# How single mutations in a small helical binder play out against a DNA polymerase ligase N-terminal domain

The surface this binder covers is a patchwork: an edge of strands with nonpolar side chains, flanked by loops rich in arginine and proline. It belongs to a DNA polymerase ligase N-terminal domain-containing protein from an unclassified Micromonospora, and the sequence used may be one domain of it. The binder is a 76-residue minibinder. All the structures here are computer models, and every effect on binding is a computed prediction, not a measurement.

Target sequence: MPPAFVLHHHRRPRPHFDLRLEEAGVLRSWAVPRGLPDSPRANRLAIAVADHHLDHLTYEDADKSIADIGTWEEHDRDDRRLLFTLHGRAGRRRYALIRTAEGWLLHLTKEQPADG

Starting binder sequence: QDELEKLGLNPNSPAFASVASILFEALQQQPPEEFDVEEIVKNLSDEEAKMVRKAAKSRKIIKKMIKIAKKIYQNQ

Backbone model:
Amino acid sequence: MPPAFVLHHHRRPRPHFDLRLEEAGVLRSWAVPRGLPDSPRANRLAIAVADHHLDHLTYEDADKSIADIGTWEEHDRDDRRLLFTLHGRAGRRRYALIRTAEGWLLHLTKEQPADG
Amino acid sequence: QDELEKLGLNPNSPAFASVASILFEALQQQPPEEFDVEEIVKNLSDEEAKMVRKAAKSRKIIKKMIKIAKKIYQNQ
Repeated sequence: MPPAFVLHHHRRPRPHFDLRLEEAGVLRSWAVPRGLPDSPRANRLAIAVADHHLDHLTYEDADKSIADIGTWEEHDRDDRRLLFTLHGRAGRRRYALIRTAEGWLLHLTKEQPADG
Repeated sequence: QDELEKLGLNPNSPAFASVASILFEALQQQPPEEFDVEEIVKNLSDEEAKMVRKAAKSRKIIKKMIKIAKKIYQNQ
């Protein structure tokens, strides 16, 4: 079964998004204060946070709601970079998470998989 | 942190982490001395724009803001 992802909209400690990718039995997680980029020119700060248990995939409360959910697909990886596609409610989008000196950078790739 | 307080850059402001992210994005494209600050603030709220203008000239201040934003989310 392909691994799951969830994008949470979370109001605490401040309004932001959490991107969570299922891997090795946990949800590897990043806070993304400005949400996923919608342009290859709009790279976002992503902040690595603690892994979450898999039951968090469908978790909601008064401060946390599911903004998107589905599966994700890895294309390439090293210790500083993860290239992947999210298969969400509105279709698929390919991203890179890239470690920099200041933090992780979440980038929407210029080349995107065809929807059809 | 004392430098941020002297500039009025309050980590408790709702805009703080968003501004840190905006300046992180700008810093990936060019050094602070090359920022077009008016372009960066063009579509920001008044509070966000004020904070950007205070921080945008100093790489050290920008990096401090990013470090604090990371702590805000990592301490959950």

On the target, strand residues H16, A31, R44, L45, I47 and L105 form much of the site, with E102 beside them in a loop. Around them sit P13, R14, P33, R34, R41 and N43, all in loops. The binder meets this surface with two helices. From helix 2, F24 lies across R44, L45, E102, G103 and L105, while E25 forms a salt bridge with R34. From helix 5, K63 pairs with E102, I66 rests on L45 and E102, and Y73 covers P13, H16, A31, P33 and I47. Each variant below carries one mutation and is compared with the best design so far.

## 1. P to Q at position 11

P11 sits in a binder loop near the edge of the interface, where its backbone hydrogen-bonds to target R14. The mutation swaps a rigid, nonpolar residue for a polar one.

The modelled interaction stayed about as strong, so the starting design remained the best design so far. Q11 kept the same backbone hydrogen bond to R14. Since that contact doesn't use the side chain, it probably matters little which side chain is there.

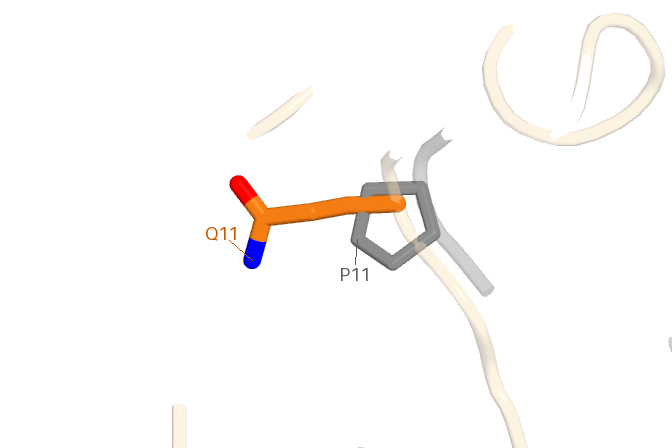
Binder position 11 with the old P in gray and the new Q in orange; no target residue is close enough to be drawn. Only one of the repeated predictions is pictured each time, with dashes for its possible hydrogen bonds; the text goes by what most predictions agree on, which may be fewer bonds.

## 2. F to K at position 24

F24, on helix 2, packed against target residues R44, L45, E102, G103 and L105. The mutation replaces its aromatic ring with a long, positively charged chain.

The predicted interaction got far weaker, and F24 was kept. K24 did find partners: a salt bridge with E102, a hydrogen bond to T100, and packing on L45, E102 and L105. Elsewhere, the E25 salt bridge with R34 disappeared, as did K70's hydrogen bond to the backbone of E102. The likely reason is that a charged chain can't replace a nonpolar ring over L45 and L105, even with a new salt bridge.

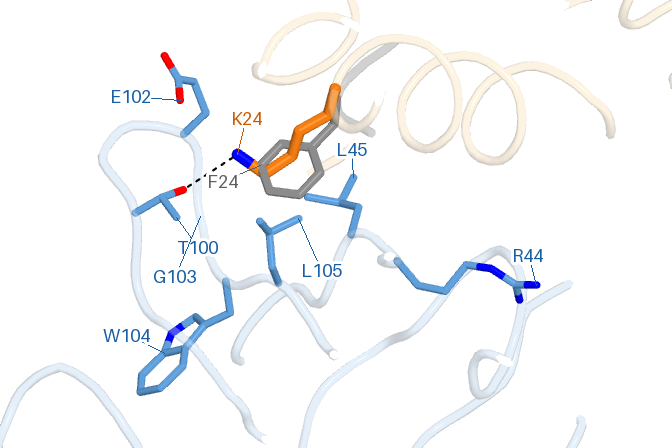
F to K at binder position 24, with target residues R44, L45, T100, E102, G103, W104 and L105.

## 3. I to M at position 72

I72 is on helix 5, near the binder's end, and packed on P13 and R14 of the target. The mutation trades a branched nonpolar side chain for a longer, unbranched one.

There was no real change in the modelled interaction, and the best design so far stood. M72 made only slight contact with P13 and R14. The packing I72 provided there seems to have contributed little.

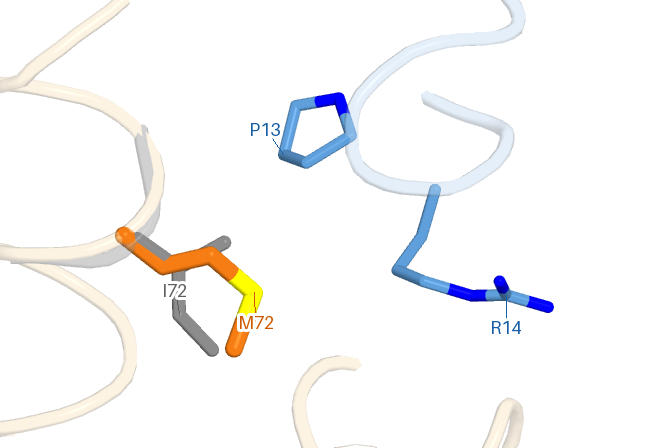
I to M at binder position 72, with target residues P13 and R14.

## 4. Q to E at position 29

Q29, on helix 2, used its side chain to hydrogen-bond to the backbone of target R41. The mutation keeps the size about the same but adds a negative charge.

Predicted binding held level, and Q29 stayed in place. E29 lost the hydrogen bond and was left with only marginal contact with R41. That bond was probably worth little to the modelled interaction.

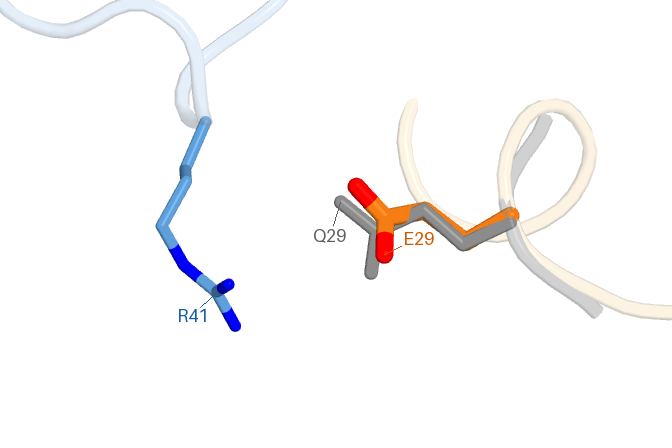
Q to E at binder position 29, with target residue R41.

## 5. I to F at position 22

I22 sits on helix 2 and packed on target R34, its only listed contact. The mutation puts a larger, aromatic side chain in its place.

The modelled interaction got weaker, so I22 was retained. F22 still packed on R34, and no other contact changed, which means the contacts don't explain the loss. The extra bulk of the ring may be hard to fit, but that is only a guess.

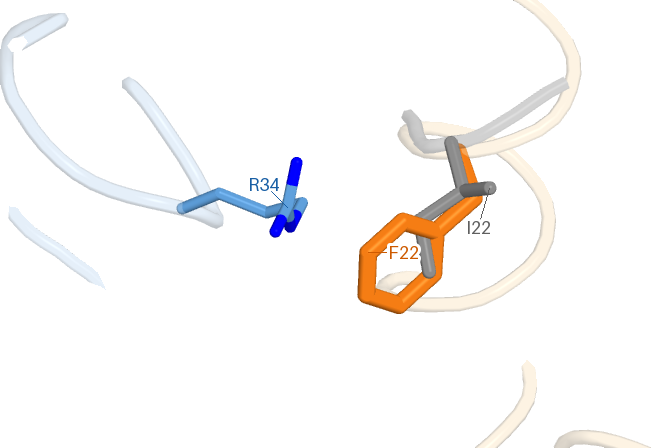
I to F at binder position 22, with target residue R34.

## 6. S to D at position 21

S21, on helix 2, packed on R34 and L45 of the target. The mutation exchanges a small, neutral side chain for a negatively charged one.

Here the predicted interaction got stronger, and this variant became the best design so far. D21 kept the packing and added a salt bridge with R34, plus side-chain hydrogen bonds to the backbone of R34 and L45. F24 also reached W104, E25 hydrogen-bonded to the backbone of N43, and L27 packed on E102, though K63 lost its salt bridge with E102. The likely gain is from placing a negative charge beside a positive arginine.

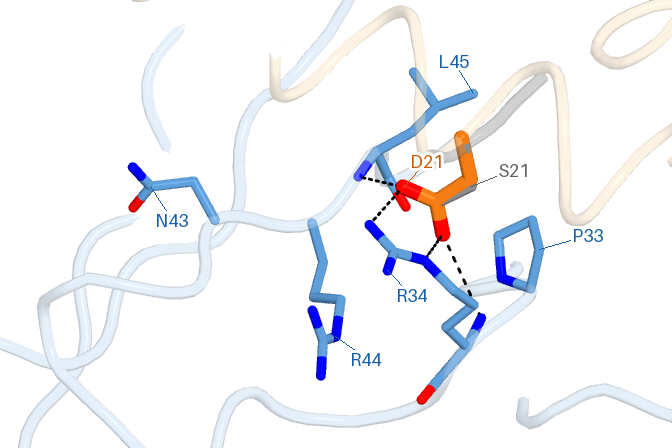
S to D at binder position 21, with target residues P33, R34, N43, R44 and L45.

## 7. F to D at position 24

With D21 now in place, F24 packed on R44, L45, E102, G103, W104 and L105. This mutation puts a short, negatively charged side chain at that position.

The modelled interaction got far weaker, and the D21 design was kept. The variant's placement on the target was too uncertain to read any contacts from. A plausible cause is the loss of the nonpolar ring, perhaps made worse by a negative charge near the target's own E102.

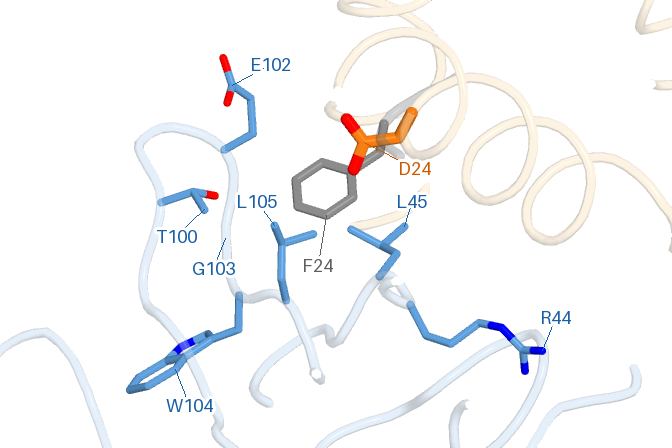
F to D at binder position 24, with target residues R44, L45, T100, E102, G103, W104 and L105.

## 8. Y to M at position 73

Y73, on helix 5, packed on P13, H16, A31, P33 and I47 of the target. The mutation replaces an aromatic ring bearing a hydroxyl with a flexible, nonpolar chain.

Predicted binding became stronger, and M73 joined D21 in the best design so far. M73 still packed on H16, A31 and I47 but no longer on the two prolines. Nearby, A17 and D21 now packed on P33, and N12 hydrogen-bonded to R14. In exchange, the backbone bond from S13 to R14 was lost, along with F24's contacts with G103 and W104. A flexible nonpolar chain may suit A31 and I47 better, but with gains and losses this mixed, the contacts don't settle it.

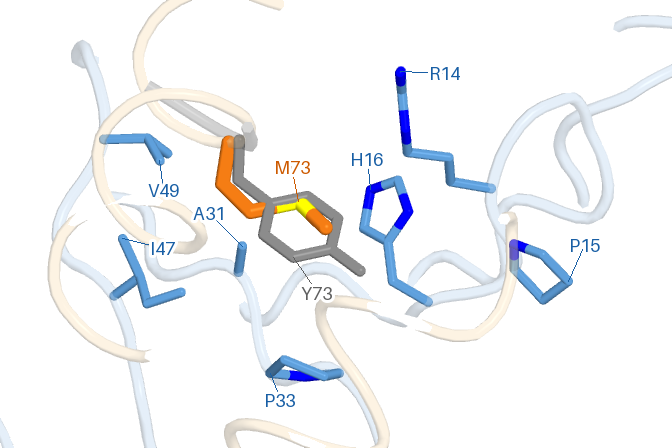
Y to M at binder position 73, with target residues R14, P15, H16, A31, P33, I47 and V49.

## 9. I to V at position 22

I22 still packed on target R34. This mutation shortens the side chain slightly while keeping it branched and nonpolar.

The modelled interaction was essentially unchanged, and the best design so far kept I22. V22 packed on R34 as before, while D21 gained packing on R44 and Q28 a hydrogen bond to E102. Two side chains so alike in size and polarity would be expected to behave similarly.

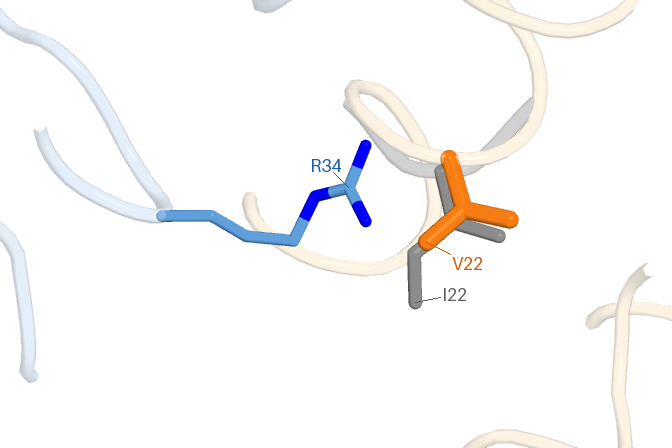
I to V at binder position 22, with target residue R34.

## 10. K to T at position 70

K70, on helix 5, packed on target I47 and hydrogen-bonded through its side chain to the backbone of E102. The mutation substitutes a short, neutral side chain.

Predicted strength barely moved, and K70 was kept. T70 still packed on I47 but lost the bond to E102, and neighboring Q74 lost its own packing on I47. These contacts appear to add little to the prediction.

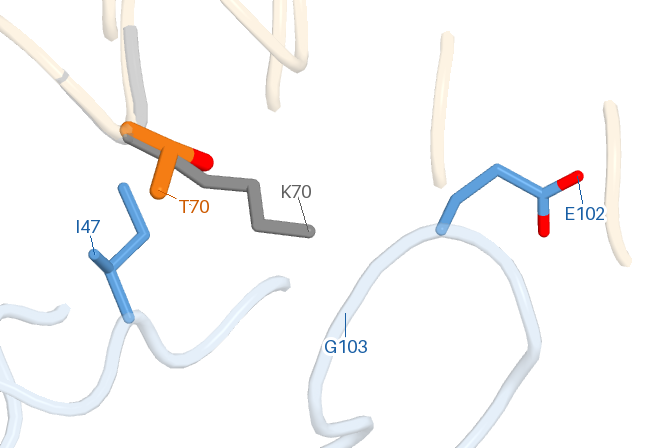
K to T at binder position 70, with target residues I47, E102 and G103.

## 11. A to V at position 15

A15 is on helix 2 but had no steady contact with the target. The mutation makes this small nonpolar side chain somewhat larger.

The modelled interaction came out about even, so A15 stayed. V15 made no steady contact either, which fits the lack of effect.

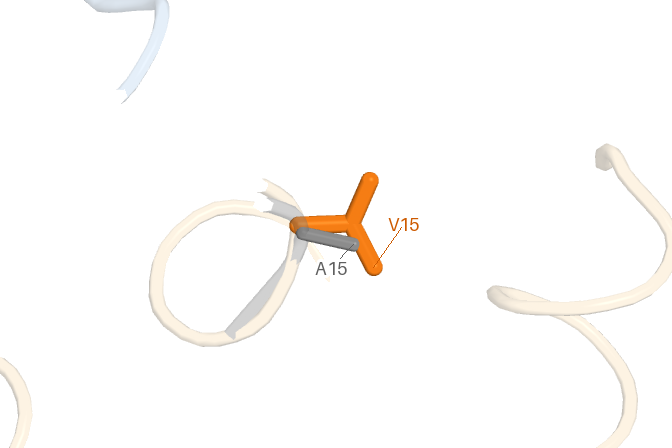
A to V at binder position 15; no target residue is close enough to be drawn.

## 12. E to R at position 25

E25, on helix 2, formed a salt bridge with target R34 and packed on A42 and N43. The mutation reverses its charge from negative to positive.

The predicted interaction became far weaker, and E25 was retained. R25 packed on A42 and hydrogen-bonded to the backbone of R41, but the salt bridge with R34 was gone. D21 also lost its packing on P33 and its hydrogen bond to the backbone of R34, though it gained packing on R44. The probable problem is a positive charge added to a part of the target already crowded with arginines.

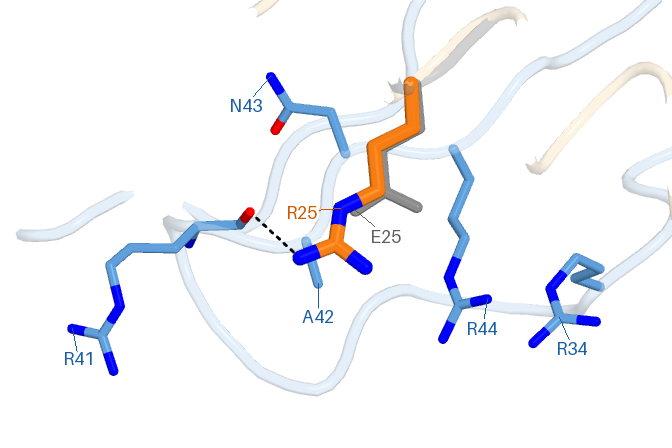
E to R at binder position 25, with target residues R34, R41, A42, N43 and R44.

## 13. N to F at position 12

N12, in the loop before helix 2, hydrogen-bonded to target R14. The mutation replaces a small polar side chain with a large aromatic one.

The modelled interaction was neither clearly stronger nor clearly weaker, and N12 was kept. F12 lost the hydrogen bond and made only faint contact with R14. The bond was probably a minor contributor.

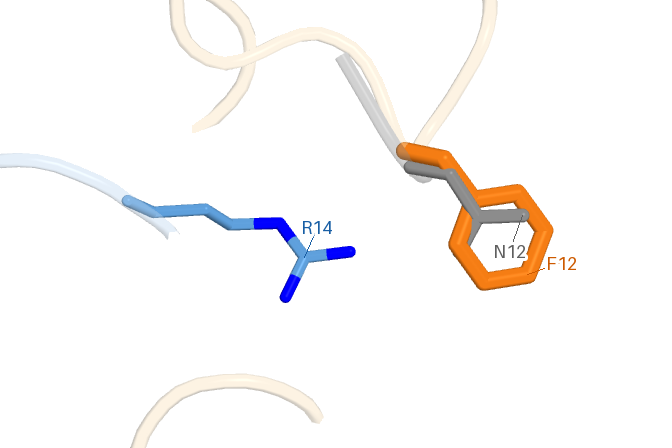
N to F at binder position 12, with target residue R14.

## 14. F to W at position 24

In the best design so far, F24 packed on R44, L45, E102 and L105. This mutation keeps the side chain aromatic but makes it larger.

The predicted interaction got weaker, leaving F24 in place. W24 packed on the same four target residues, but its neighbors lost contacts: Q28 with L105, K63 with E102, and I66 with L45. The bigger ring may have disturbed the packing around it.

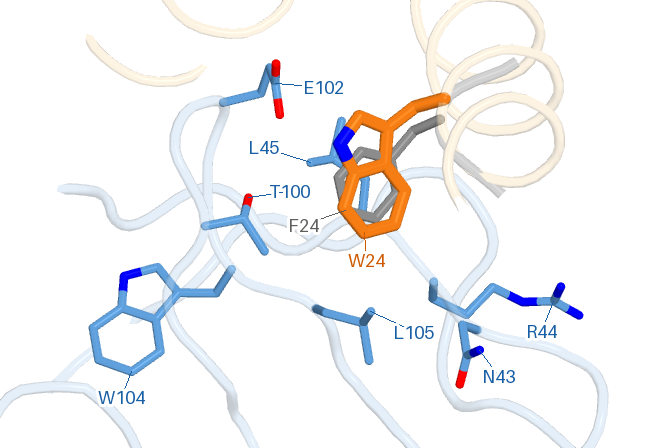
F to W at binder position 24, with target residues N43, R44, L45, T100, E102, W104 and L105.

## 15. I to D at position 22

I22 packed on target R34, as before. The mutation swaps its nonpolar side chain for a negatively charged one.

Modelled binding got far weaker, and I22 stayed. The model gave no dependable placement for this variant, so its contacts can't explain the result. Being near an arginine evidently wasn't enough to make an acid work here; the position probably needs a nonpolar side chain.

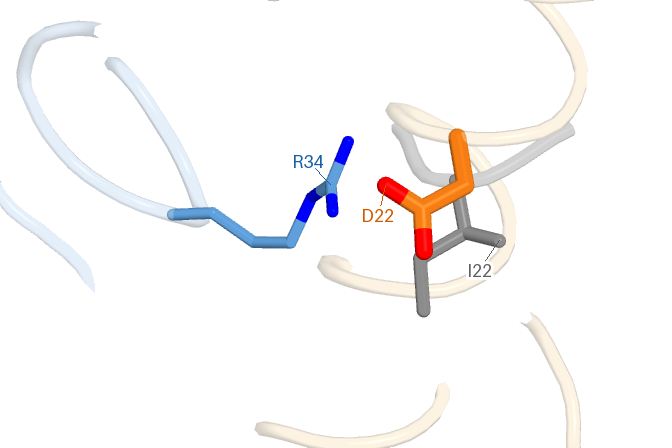
I to D at binder position 22, with the variant laid onto the earlier design's pose and target residue R34 shown.

## 16. D to E at position 21

D21 held a salt bridge with target R34, hydrogen-bonded to the backbone of R34 and L45, and packed on P33, R34 and L45. The mutation keeps the negative charge but lengthens the side chain.

The predicted interaction became far weaker, and D21 was kept. E21 retained the salt bridge and the packing, and added contact with R44, while Q76 gained packing on P13. What vanished were both hydrogen bonds to the target's backbone. The longer side chain probably fits less well, so charge alone doesn't account for D21's advantage.

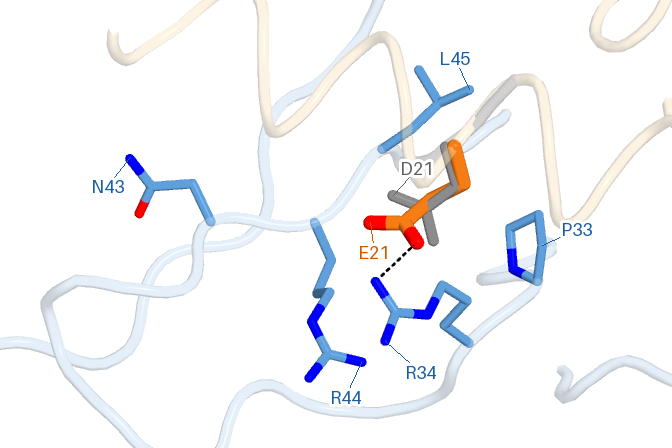
D to E at binder position 21, with target residues P33, R34, N43, R44 and L45.

## 17. F to L at position 24

F24 again packed on R44, L45, E102 and L105. This mutation stays nonpolar but gives up the aromatic ring for a smaller side chain.

The modelled interaction got weaker, so F24 remained. L24 touched only L45 and L105. Around it, D21 lost its packing on P33 and its bond to the backbone of R34, and N12 lost its bond to R14. S13, D21 and Q28 gained contacts with R14, R44 and N43 respectively. The smaller side chain likely covers too little of the surface.

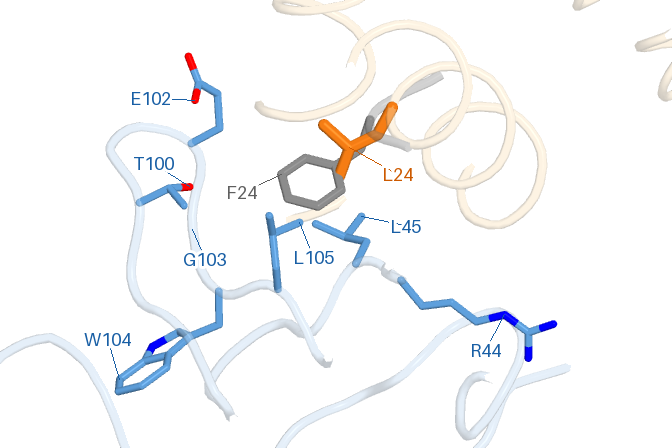
F to L at binder position 24, with target residues R44, L45, T100, E102, G103, W104 and L105.

## 18. N to G at position 12

N12 hydrogen-bonded to target R14. The mutation removes the side chain altogether.

Predicted binding stayed about the same, and N12 was kept. G12 had no steady contact with the target, which again suggests that the bond to R14 carries little weight.

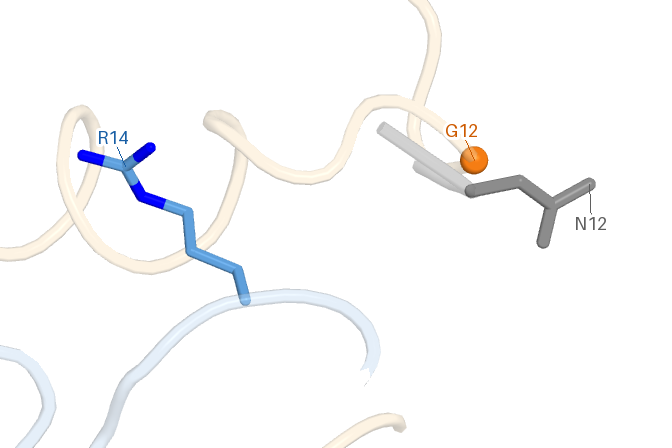
N to G at binder position 12, with target residue R14.

## The final design and what this target wants

The best design overall carries two mutations, S to D at position 21 and Y to M at position 73, and its modelled interaction is far stronger than the starting design's.

Final binder sequence: QDELEKLGLNPNSPAFASVADILFEALQQQPPEEFDVEEIVKNLSDEEAKMVRKAAKSRKIIKKMIKIAKKIMQNQ

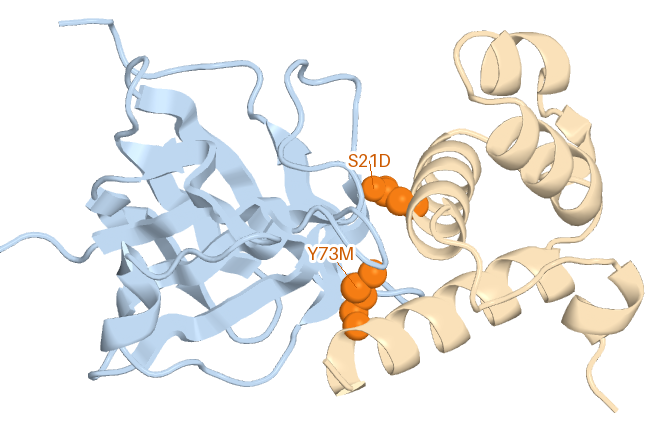
The whole final complex, with the target in pale blue, the binder in pale orange, and the side chains that differ from the start as orange spheres.

The predictions favor a nonpolar, aromatic side chain of phenylalanine's size at position 24, over the target's L45 and L105. Every replacement there weakened the modelled interaction, with the charged K and D costing far more than W or L.

Beside R34, they favor negative charge of the right length. D at position 21 did better than S and far better than E, and E at position 25 far better than R. Position 22, also against R34, wants a branched nonpolar side chain: I and V were about equal, F was weaker, and D was far weaker. At position 73, near H16, A31 and I47, M was preferred to Y, though only those two were compared and the reason is uncertain.

Positions 11, 12, 15, 29, 70 and 72 tolerated the few changes tried, even where a hydrogen bond was lost, so they look like places to adjust other properties. What to avoid is charge at positions 22 and 24, positive charge at position 25, and the assumption that a new salt bridge will make up for lost nonpolar packing.